The target is a DUF695 domain-containing protein from Xanthomonadaceae.

Target sequence: MDTDRQDWTLYDTDDAEDGPRVWQIREAFPDGLKPAAFPVAVIVEWQYADEGLPDPDTLAALHAFEADLAPLDAPEGDALLTHVIRGGGISELCWYVRDQEAFMQGFNQVLAGKPRYPLAIEFLEDPEWDYRRSIVENFAH

Starting binder: MEEKKVFENLEDALKYMRENKQEKAVRLVLRKDGRIILYTSEGKLGDAEKRIAVLEDMLKEIYSR

Modelled complex:
């Protein structure tokens, strides 16, 4: 029994500069996973407000959107969701993926026929997972 | 100082969070075996109802997979 392995960690923070944020961070990865095999961070942001945390109607919309994307998290496959951050009027999702174009084909396919969401999408070549490390280090002390 | 509370399942953790509006900063550790560990620390955070709602939503999404 692997009772010591954490699966996810959730944090909340509130600082004067950025305001309240809630963080969901993946901690468990397949044994022997090499970050370099998933060298691209795909960062998807939905701006739901100018600032702050989502109100109830917005939270419901974010939930539905993220539920539609749930099949894209394939820890034994080609893409891993590594975090979700909500705050500052923005919901950010991040996957690390084996292949950017294949991931985006699947992303567009799962959203086909769905409402048009106000998304900004960034791609970061990050074979050492420096972006994830910077997020995790905020909480490691 | 961090306080620690352990829940054997999601249902107990959600009930606690709904009943005990968390004005303090929290860290939730979700274990592979289904246990949830809640750490609370000194200091107050604003907007407790929205923070709890977002935390509950994330928990429900994780456990619905």

All structures and binding outcomes here are computed predictions, with no affinity measurements behind them.

The first variant combined R27F, L45F and K50L. In the starting binder, our initial reference, R27 lay against target T9 and Y11, L45 against D12 through D14, and K50 against L53. The binder was predicted to hold the target far more loosely. No reliable complex emerged, so the loss could not be traced to any one substitution.

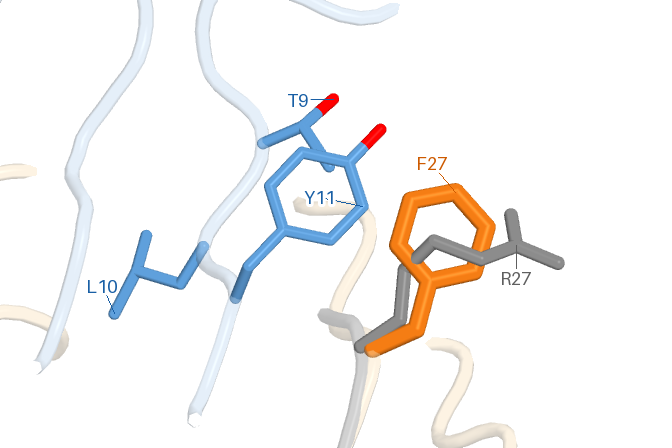
R27F near target T9, L10 and Y11, with the old side chain gray, the new one orange and target residues blue. Only one of the repeated predictions is pictured each time, with dashes for its possible hydrogen bonds; only those that persist from model to model count as bonds in the text.

L28V, L30F and R31K altered the binder's second strand. L28 paired backbones with target L10, L30 did so with D7 and W8, and R31 touched D4. For predicted binding, the combination was severely detrimental. Its placement was uncertain, though resizing two leucines may have disturbed the strand pairing.

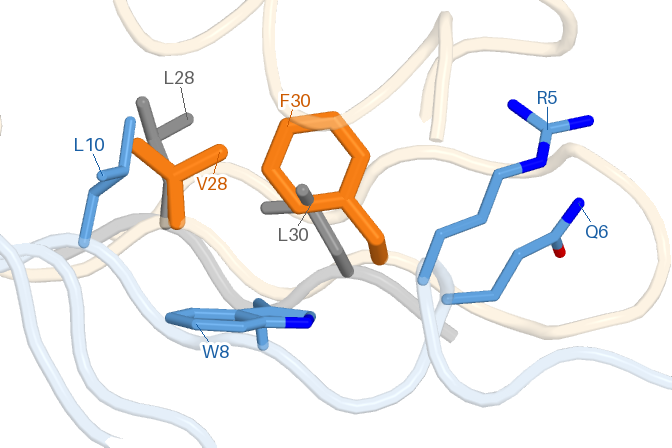
L30F and L28V with target R5, Q6, W8 and L10.

V26M, R27P and V29E changed the same strand, where V26 hydrogen-bonded through its backbone to target D12, R27 touched T9 and Y11, and V29 touched Q6. Computed affinity fell sharply. E29 gained a salt bridge to target R5, but the bonds to D12 vanished, as did binder L30's backbone bond to D7. Proline suits strands poorly and may have distorted this one.

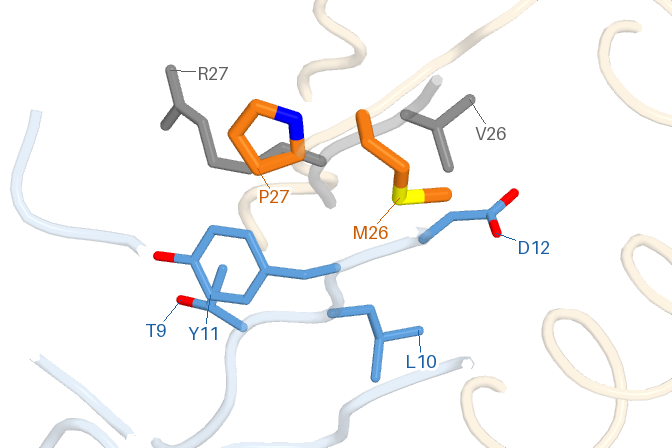
R27P and V26M beside target T9 through D12.

K32S replaced a loop lysine that shared a backbone bond with target R5 and sat near its positive charge. Predicted binding improved, and this became the reference. Serine kept that bond and added hydrogen bonds to the backbone of target D2 and R5. It probably helped both by making these bonds and by removing charge repulsion.

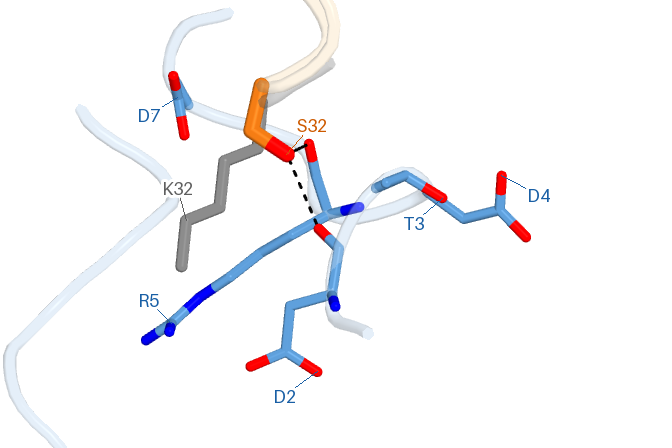
K32S among target D2 through R5 and D7.

Next came R27Q, V54I and L59I. Binder R27 contacted target T9 and Y11, while on the binder's second helix V54 met V22, P54 and R86, and L59 met L10. The modelled binder held on more loosely. Q27 and I59 kept their partners, whereas I54 traded R86 for target L53 and L59. The changed helix side chains may have fitted less well.

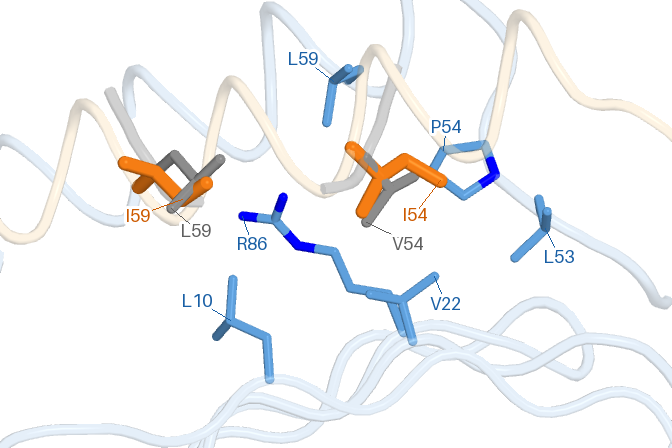
V54I and L59I with target L10, V22, L53, P54, L59 and R86.

R27Q was then combined with R31K and E61L. Binder R27 rested on target T9 and Y11, R31 touched Q6 and formed a salt bridge with D4, and E61 sat near the like-charged E66. This set was predicted to benefit binding and became the reference. Q27 kept its contacts, K31 kept the salt bridge, and L61 settled against target H63, E66 and A67. Exchanging repulsion for nonpolar packing is a plausible explanation, although E61L was not tested alone.

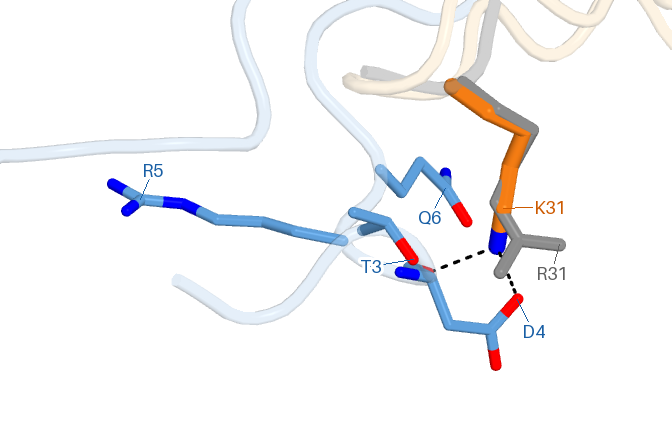
R31K beside target T3 through R5 and Q6.

Q27Y, L30F and M58F introduced three aromatics. Binder Q27 touched target T9 and Y11, L30 touched W8 and L10, and M58 nestled among L10, V22, Q24, V84 and R86. Expected affinity moved steeply downward. Y27 lost T9 and F30 lost L10, while F58 kept all of methionine's partners. Rigid rings may have fitted poorly where more adaptable side chains had been.

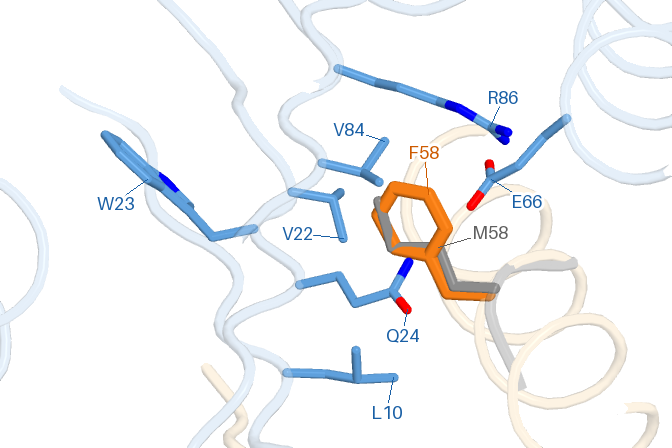
M58F among target L10, V22, W23, Q24, E66, V84 and R86.

Another variant carried A25L, R51E and L55G. Binder A25 only grazed target D12, R51 formed a salt bridge with it, and L55 covered L10 and V22. Predicted binding deteriorated badly, and no dependable pose was found. Glutamate would likely repel D12, while glycine would remove hydrophobic packing and could weaken the helix.

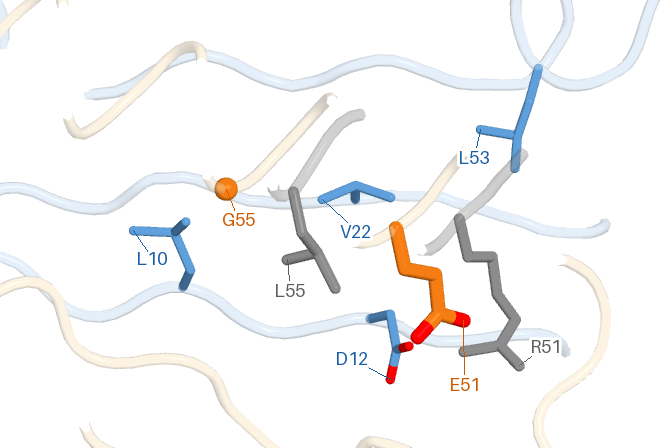
R51E and L55G overlaid on the reference pose, with target L10, D12, V22 and L53.

V26L enlarged a binder residue that engaged target D12 through its backbone. The binder was computed to bind about as before, and the reference stayed. Both hydrogen bonds survived, suggesting that the backbone mattered more here than side-chain size.

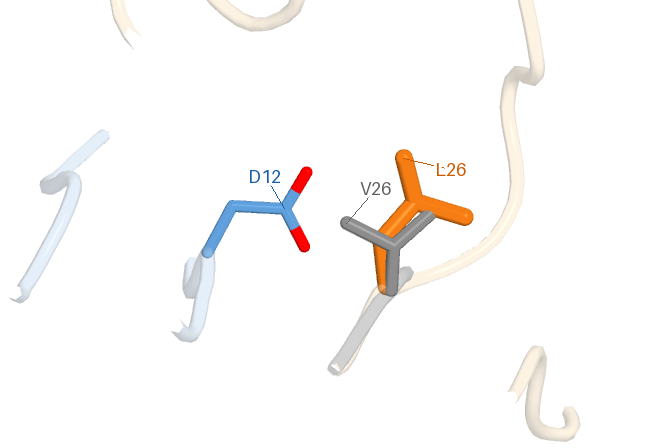
V26L next to target D12.

Q27V, L45K and L61Y followed. Binder Q27 contacted target T9 and Y11, L45 spanned D12 through D14, and L61 met H63, E66 and A67. The trio was detrimental to predicted binding. V27 retained only Y11, K45 only D14, and Y61 shifted to E66 and A70. Reduced packing at all three sites may have contributed.

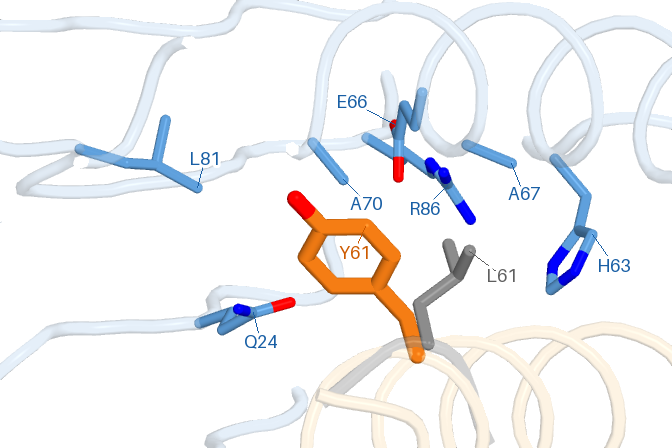
L61Y with target Q24, H63, E66, A67, A70, L81 and R86.

V26P returned to the binder valine that made two hydrogen bonds to target D12. Modelled affinity dropped. The backbone pairing remained, but the other bond disappeared, and binder L45 lost target T13. Proline lacks the amide hydrogen that valine and leucine can donate, which probably explains the difference.

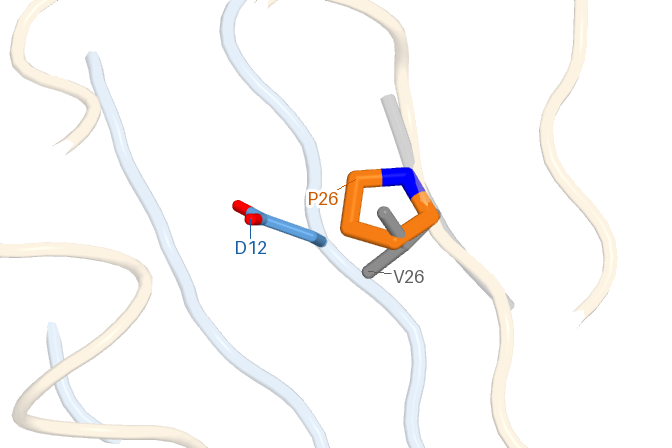
V26P next to target D12.

R35Y, K50D and L61N replaced the binder's R35 salt bridge to target D4, its K50 contact with L53, and its L61 packing on H63, E66 and A67. Binding was predicted to suffer greatly. Y35 found no stable partner, D50 hardly reached L53, and binder K31 lost its bond to the D4 backbone. N61 hydrogen-bonded to H63 and E66, apparently without making up for the losses.

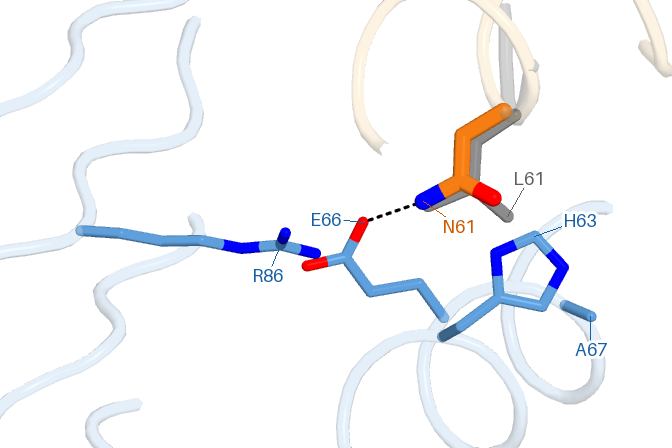
L61N with target H63, E66, A67 and R86.

V29N changed a binder valine resting on target Q6. The modelled binder held the target much as before, so the reference was kept. Asparagine added a hydrogen bond to Q6, and binder K31 and S32 gained bonds to Q6 and D7. These may have done little more than replace bonds to water.

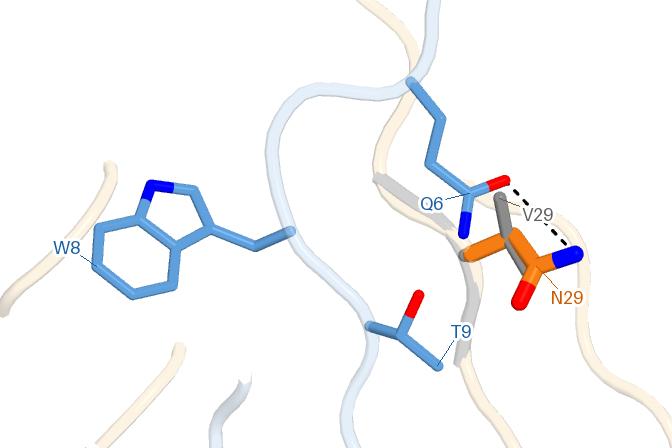
V29N near target Q6, W8 and T9.

L28F, V29M and R51N came together. Binder L28 lay on target L10, V29 on Q6, and R51 paired with D12. The predicted effect on binding was strongly detrimental. No trustworthy complex was obtained, but crowding at L10 and loss of the salt bridge are both candidate causes.

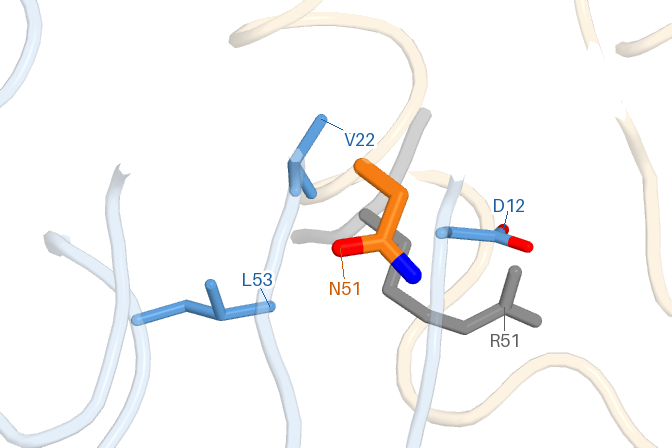
R51N overlaid on the reference pose, with target D12, V22 and L53.

Q27R and S32K restored two starting residues, alongside D57Q. Binder Q27 touched target T9 and Y11, S32 bonded to the backbone of D2, T3 and R5, and D57 bonded to H63 and formed a salt bridge with R86. Computed affinity moved downward. R27 kept the same partners, but K32 lost serine's extra bonds and again faced R5's charge. Q57 lost both polar links, so positions 32 and 57 could each have contributed.

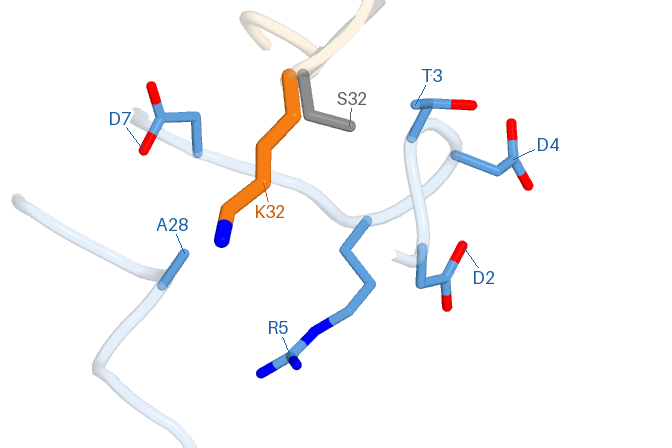
S32K with target D2 through R5, D7 and A28.

V29N reappeared with L14V and L38M. Binder V29 touched target Q6, while L14 and L38 had no lasting target contact. Predicted binding improved, and this variant became the reference. N29 again hydrogen-bonded to Q6, and V14 and M38 made no regular contact. Since V29N alone had been neutral, the contacts did not explain the gain; altered packing within the binder is one possibility.

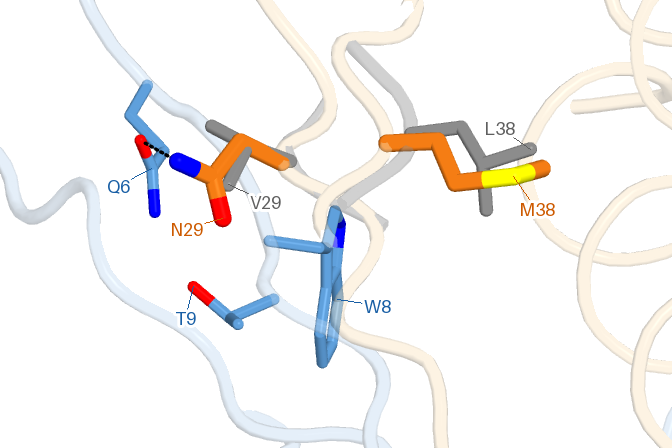
V29N and L38M, shown with target Q6, W8 and T9.

L28A, L30M and L45V replaced three binder leucines: L28 on target L10, L30 on W8 and L10, and L45 on D12 through D14. The binder was expected to bind far more loosely. The backbone pairing at 28 and 30 held, yet neither side chain packed on L10, and V45 retained only D14. Strand pairing apparently needed the support of side-chain packing.

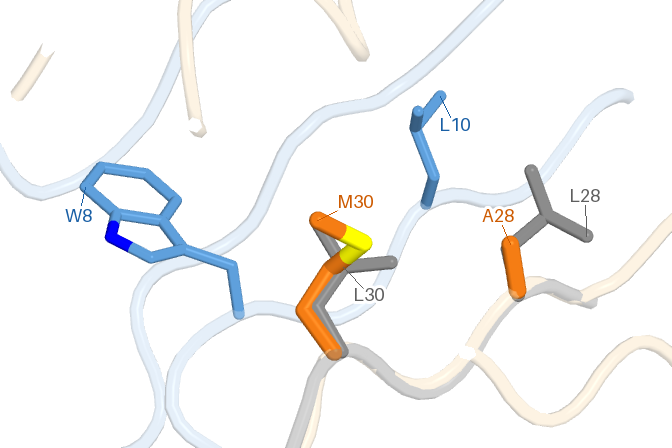
L30M and L28A against target W8 and L10.

The best design overall carried L14V, R27Q, V29N, R31K, K32S, L38M and E61L. It was predicted to bind far better than the starting binder, with a confidently modelled interface.

Final binder: MEEKKVFENLEDAVKYMRENKQEKAVQLNLKSDGRIIMYTSEGKLGDAEKRIAVLEDMLKLIYSR

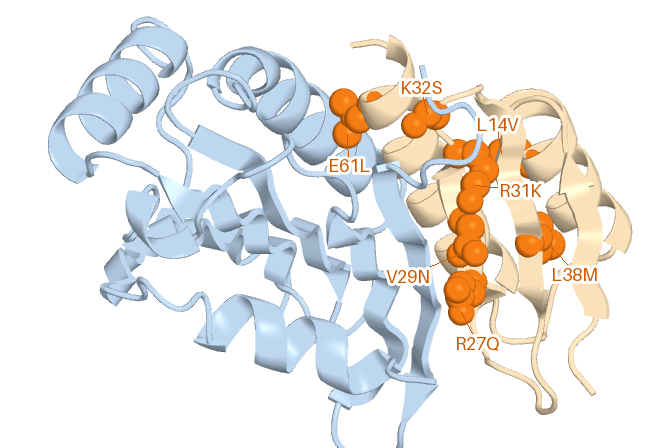
The final complex, with the target pale blue, the binder pale orange and substituted side chains as orange spheres.

The predictions favor a binder whose residues 26 to 32 pair backbones with the target stretch from R5 to D12. Position 26 accepts valine or leucine, with the backbone amide hydrogen preserved. Leucines at binder 28 and 30 cover target L10 and W8, and L45 covers D12 through D14. The helix adds nonpolar packing through V54, L55, M58, L59 and I62 around target W8, L10 and V22, with L61 against H63, E66 and A67.

Around this core, the favored designs match charges: binder K31 and R35 face target D4, R51 faces D12, and D57 faces R86. A small polar serine suits position 32, while Q27 and N29 are compatible without being individually shown to help. The predictions argue against proline in the pairing strand, like charges facing target R5, D12 or E66, lost salt bridges, and shrinking the interface leucines or making them aromatic. Most of those warnings come from combined substitutions, so they are less certain than the single-substitution results at 26, 29 and 32.